User: The target is a DNA-binding protein from Gammaproteobacteria, possibly a single domain of it.

Its sequence is: MSIDQISLPKGVGPHAAKLLDAITGASTYEELNRAGGKAEGFVLGLESAKAIKSQIAESLYVAYDDAASNRAGELKG

The starting binder is this nanobody: DVQLVESGGGLVQPGGSLRLSCAASGFTFSSLSMGWFRQAPGKEREFIGAIRKNQDSTYYAVSEKGRFTISRDNSKNTLYLQMNSLRPEDTAVYYCAAVNSHLLPPVPGNYDYWGQGTLVTVSS

Here is the predicted structure of the unmutated complex.
């Protein structure tokens, strides 16, 4: 699932995309893990502040999981 | 103390099925994301898939779509891996792992807790 297809509050989308870019661009497993942690913190913060509902949070987690899994496979070589 | 104990491994013929179990203790079950990895001889541990903490959603490595199903029985504090259509290439030690994260990291180093593993051998 693409982040572009997830309905997000005004102003949130660019930050969500920036976090995705950090995951897809990670050069090491360590960088990948840090980028993932930042993305998780962002989603958790949004949900905790009730800026997004649990369904949207799940969609974001899935999008970040997909990006991280793909990037980990690219780094495996 | 978190403890994970795998069971259910053994010898199975190609095309067969096997269900692995991971008995968990020392934490409120489903409060950690839990997953399965495997390690074939001479290879690094490989992510199979995981189930997300506090939810029933599952995520699978792209390479494992369609043959493996992860589930969890909260009343028995047990995580399962159902494996179908097994091939000799699935021969590996299978590990249960857990992490306190809403993300399901595909890298072994990101998981904090591990079982000892259970051996699955697929051979005719």

Where does it sit on the target?

Advisor: On a helical surface rich in acidic residues. All structures and binding effects here are computed, not measured. Numbering runs sequentially along each chain, without an antibody scheme.

In the binder's CDR2 loop, R52 forms salt bridges with target E58 and D65, while S57 and Y59 add hydrogen bonds. The CDR3 loop touches target Y29, N33, G36, E40, Y61, D65 and S69.

User: How would you characterise the binding outcome of P106K?

Advisor: P106K is predicted to impair binding. The CDR3 proline rests against target S69, whereas the lysine variant cannot be placed reliably. Proline's rigid ring may help shape the loop, and it stays.

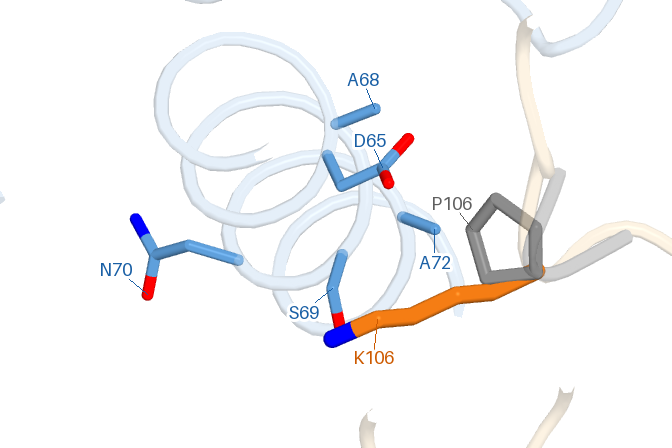
P106K is laid onto the earlier pose near target A68, S69 and A72, with the old side chain gray, the new one orange and target residues blue. Throughout, dashed lines are the polar contacts of just the one model drawn; the text goes by what most predictions agree on, which may be fewer bonds.

User: What is the net effect of P105I?

Advisor: P105I gives a predicted net gain in binding. This CDR3 proline has no lasting contact, but isoleucine reaches target A68, and binder L103 gains contact with target Y64. The branched hydrocarbon probably fills a nonpolar patch. This becomes the best design so far.

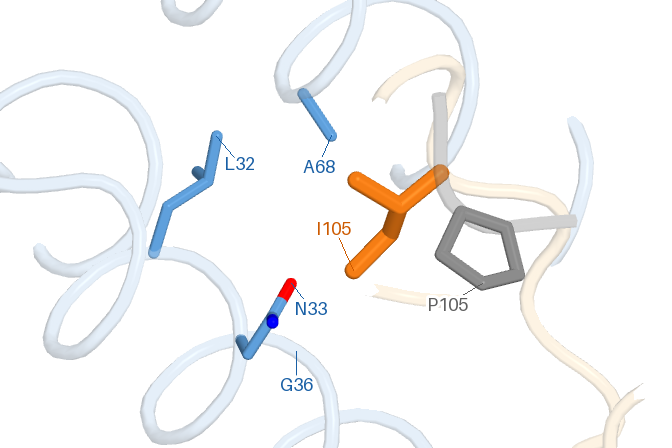
P105I is shown with target L32, N33, G36 and A68.

User: Does adding Q55S retain, exceed or fall short of that design's binding?

Advisor: The Q55S variant is predicted to exceed it. Both glutamine and serine only graze target E58 from CDR2, so the contacts do not explain the gain. Q55S is carried forward with P105I.

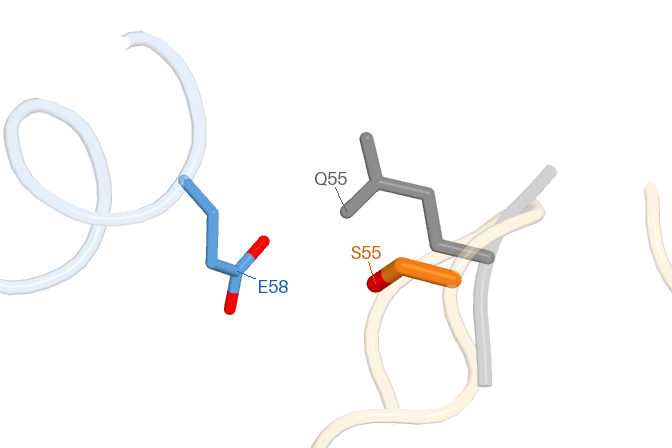
Q55S is shown beside target E58.

User: If we swap in L103R, does the binder hold on any differently?

Advisor: Yes, with L103R its modelled hold weakens. The CDR3 leucine lies against target G36, E40, Y61 and Y64. Arginine keeps G36 and E40 and hydrogen-bonds to the target's N33 backbone, but loses both tyrosines. Binder I105 also loses a contact with target L32. The aromatic surface seems to prefer a hydrophobic partner, so leucine stays.

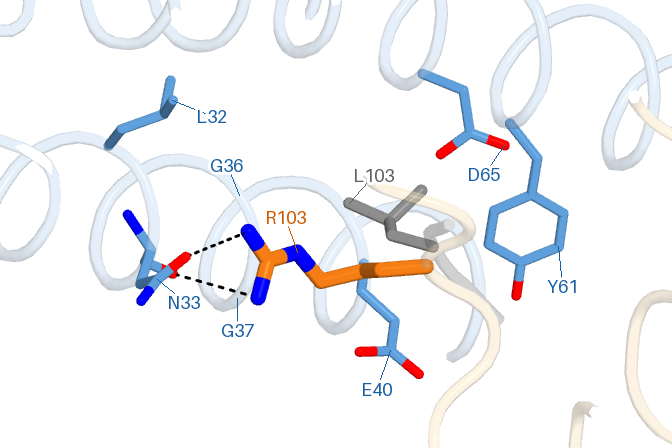
L103R is shown among target N33, G36, E40 and Y61.

User: Would you expect R52T to help the binder engage?

Advisor: No, R52T is expected to hinder engagement severely. Arginine pairs with target E58 and D65 and lies against Y61, while the threonine variant has no dependable placement. A short, neutral side chain presumably cannot bridge those carboxylates. R52 stays.

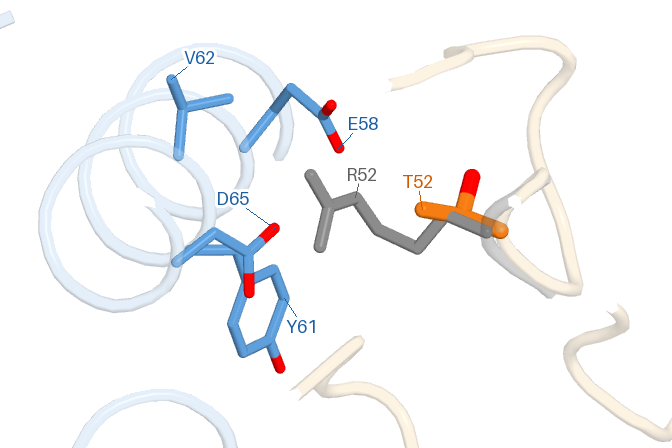
R52T is laid onto the earlier pose beside target E58, Y61, V62 and D65.

User: Characterise the outcome of Y59W.

Advisor: Y59W greatly impairs predicted binding. The CDR2 tyrosine sits against target D65 and D66, hydrogen-bonding to both backbones and the D66 side chain. Tryptophan keeps that last bond and touches target S69, but loses the rest. Its larger ring may fit poorly against the helix, and the mutation is dropped.

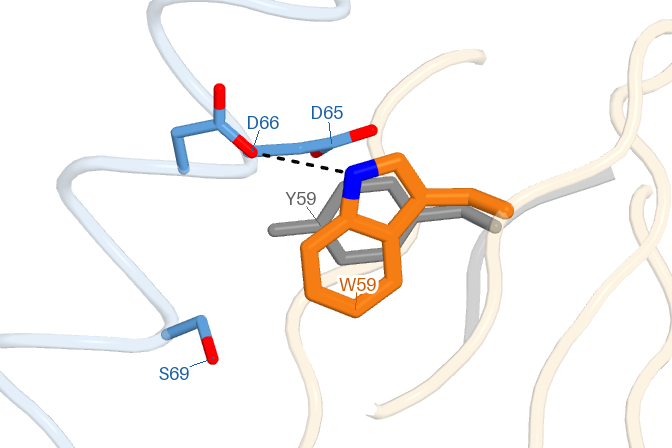
Y59W is shown with target D65, D66 and S69.

User: What is the net effect of I105S?

Advisor: I105S brings a large net loss in computed binding. Isoleucine contacts target L32 and A68, while serine finds no stable partner. Binder L103 also loses target Y64, although binder N110 gains a hydrogen bond to target N33. Serine is probably too small and polar for this patch, so I105 stays.

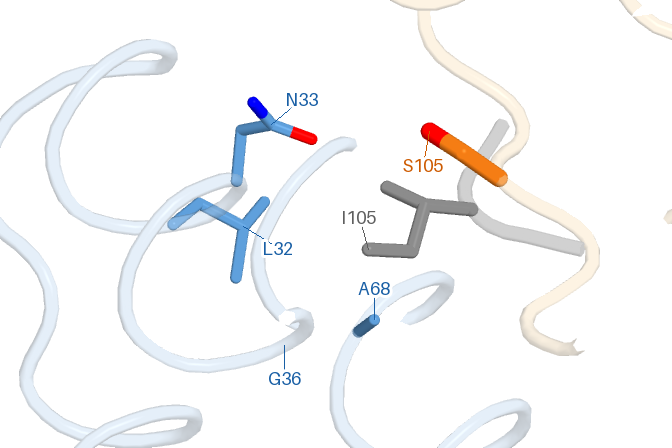
I105S is shown with target L32, N33, G36 and A68.

User: Does S101V/I105K retain, exceed or fall short of the best design so far?

Advisor: S101V/I105K falls far short in predicted binding. Binder S101 hydrogen-bonds to target E40 and I105 meets target L32 and A68, but no reliable arrangement emerges for the variant. Valine lacks the hydroxyl, and lysine brings charge to a nonpolar patch. Either could be responsible, and neither is kept.

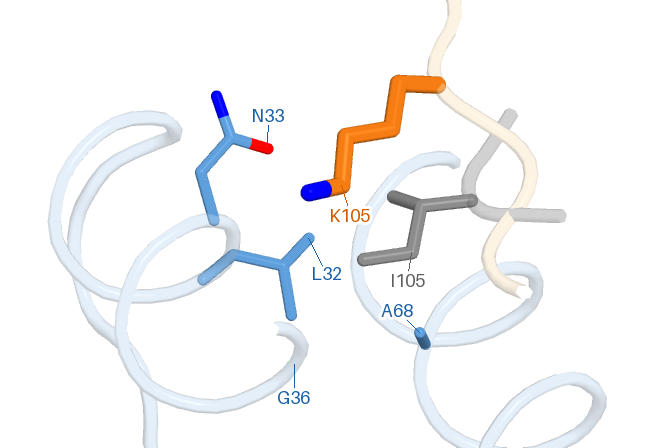
The I105K mutation is shown with target L32, N33, G36 and A68.

User: With S57R swapped in, does the hold change?

Advisor: Yes, S57R is predicted to loosen it greatly. The CDR2 serine hydrogen-bonds to target E58. Arginine instead lies against E58 and forms a salt bridge, while binder Y59 loses its bond to the target's D66 backbone. The extra bulk may disturb the loop despite the matching charges. S57 stays.

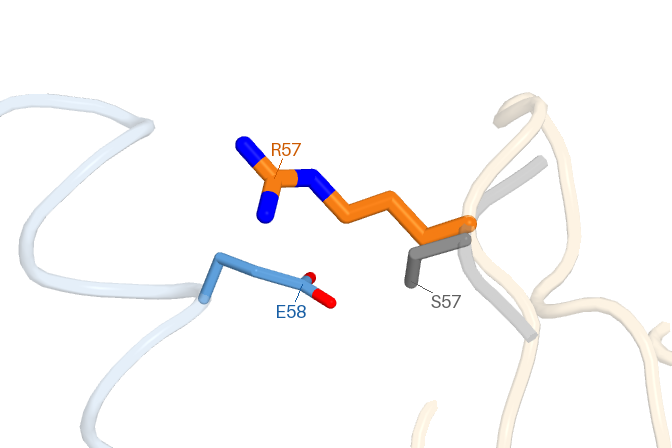
S57R is shown beside target E58.

User: Would you expect Y59H to help?

Advisor: Yes, Y59H is expected to help engagement. Histidine gives up tyrosine's hydrogen bonds to target D65 and D66, still rests on D65, and bonds to target S69. Given the tryptophan result, a smaller polar ring seems to suit this spot. Y59H joins P105I/Q55S in the best design so far.

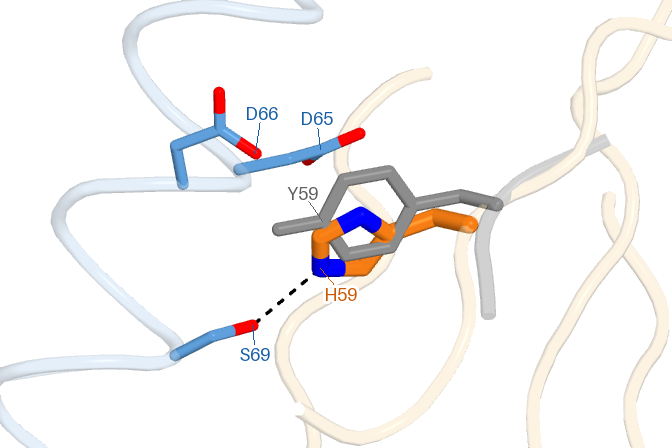
Y59H is shown with target D65, D66 and S69.

User: How would you characterise N110L?

Advisor: N110L leaves predicted binding about unchanged. The CDR3 asparagine only brushes target N33, and leucine makes fuller contact. However, binder L103, I105 and P106 lose contact with target E40, L32 and A68, respectively. These changes may cancel out, and the mutation is not kept.

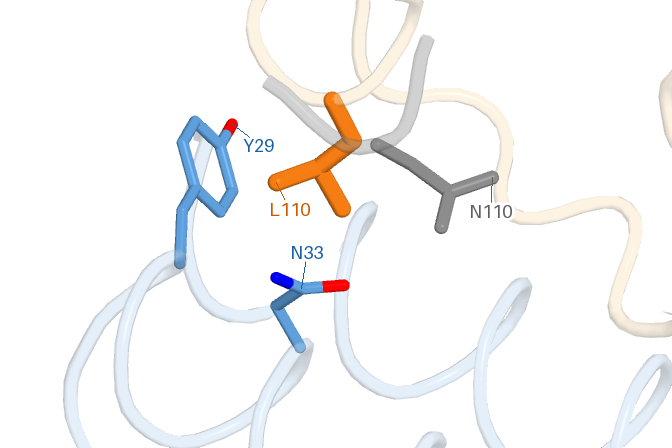
N110L is shown with target Y29 and N33.

User: What is the net effect of V107N?

Advisor: V107N gives a net loss in modelled binding. Both side chains touch target Y29 from CDR3, but with asparagine, binder I105 and P106 both lose target A68. Nonpolar valine may seat this stretch of loop better, and it stays.

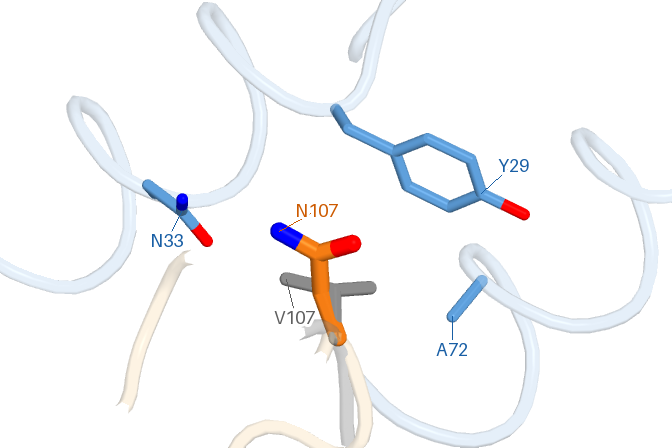
V107N is shown with target Y29, N33 and A72.

User: Does H102R/G109S match, exceed or fall short of the best design so far?

Advisor: H102R/G109S is predicted to fall short. In CDR3, H102 contacts target E40, L44 and Y61, bonding to E40 through both backbone and side chain. Arginine keeps the backbone bond and Y61, but trades the rest for a salt bridge with target E47. Binder S109 hydrogen-bonds to target N33, which glycine hardly reaches. Losing histidine's fit may be the cost, though the two effects cannot be separated. Neither mutation is kept.

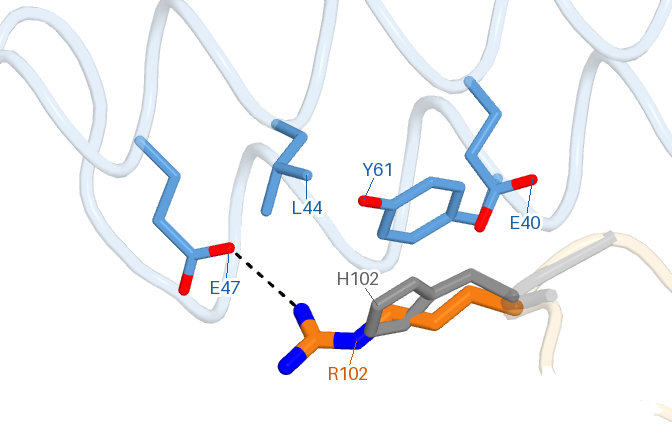
The H102R mutation is shown with target E40, L44, E47 and Y61.

User: If we swap in G109L/N110K, does the binder hold on differently?

Advisor: Yes, G109L/N110K is predicted to hold on better. Both original residues only skim target N33. Now L109 lies against target Y29 and E30, and K110 against N33, although binder L103 loses target Y64. Broader coverage of this helix probably helps, but neither mutation can take the credit alone. Both are carried forward.

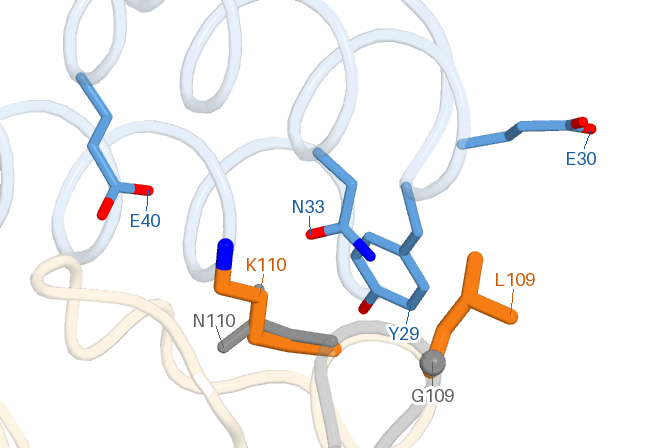
G109L/N110K is shown with target Y29, E30, N33 and E40.

User: Would you expect L109W to help?

Advisor: No, L109W is expected to hinder engagement. Tryptophan keeps leucine's contacts with target Y29 and E30 and adds N33, and binder L103 regains target Y64. Yet binder I105 loses target L32 and A68, suggesting that the bulky ring shifts the loop off that patch. L109 stays.

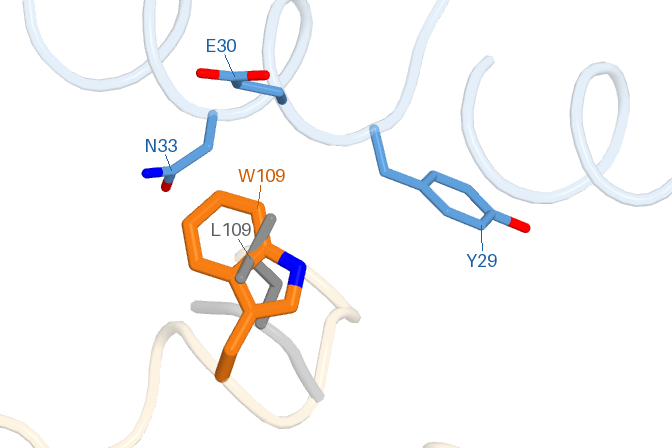
L109W is shown with target Y29, E30 and N33.

User: Characterise the outcome of S57N.

Advisor: S57N leaves computed binding about the same. Asparagine touches target E58 without serine's hydrogen bond. Binder R52 loses its salt bridge to E58, and binder H102 its packing against target E40. The contacts do not explain why this costs so little. S57 stays.

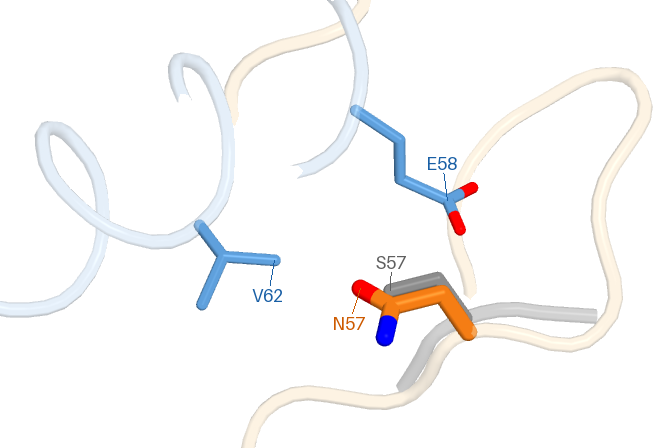
S57N is shown with target E58 and V62.

User: Which design is best overall?

Advisor: The Q55S/Y59H/P105I/G109L/N110K variant, which has a confidently modelled interface and far better predicted binding than the start.

Its sequence is: DVQLVESGGGLVQPGGSLRLSCAASGFTFSSLSMGWFRQAPGKEREFIGAIRKNSDSTHYAVSEKGRFTISRDNSKNTLYLQMNSLRPEDTAVYYCAAVNSHLLIPVPLKYDYWGQGTLVTVSS

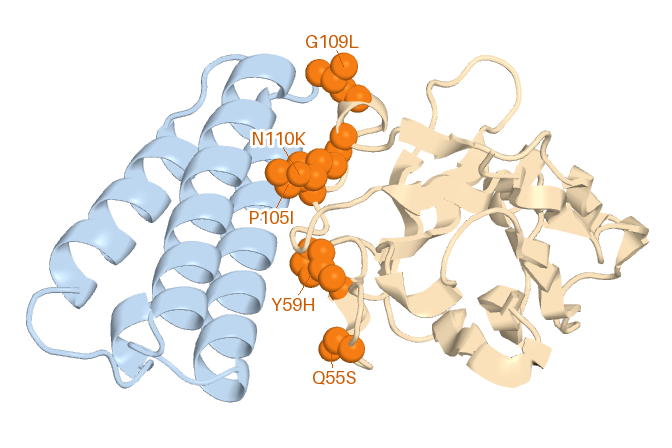
The whole final complex shows the target in pale blue and the binder in pale orange, with side chains that differ from the start as orange spheres.

User: What does this target want from a binder?

Advisor: In CDR2, the predictions favor arginine at 52 to bridge target E58 and D65, with compact polar neighbours. In the final model, serines at 55 and 57 hydrogen-bond to target E58, and histidine at 59 bonds to target S69 and the D65 backbone.

In CDR3, they favor keeping S101 and H102 as hydrogen-bond partners for target E40, though neither is varied alone. A nonpolar run follows: L103 on target Y61, L104 with its backbone bonded to target D65, I105 on target L32 and A68, P106 on target A68, S69 and A72, and V107 on target Y29. Binder L109 and K110, favored as a pair, cover target Y29, E30 and N33.

The predictions argue against replacing R52, putting polar or charged side chains into the nonpolar run, and using tryptophan at 59 or 109. Although the site is acidic, every variant that adds an arginine fares worse, so local fit appears to matter more than extra positive charge.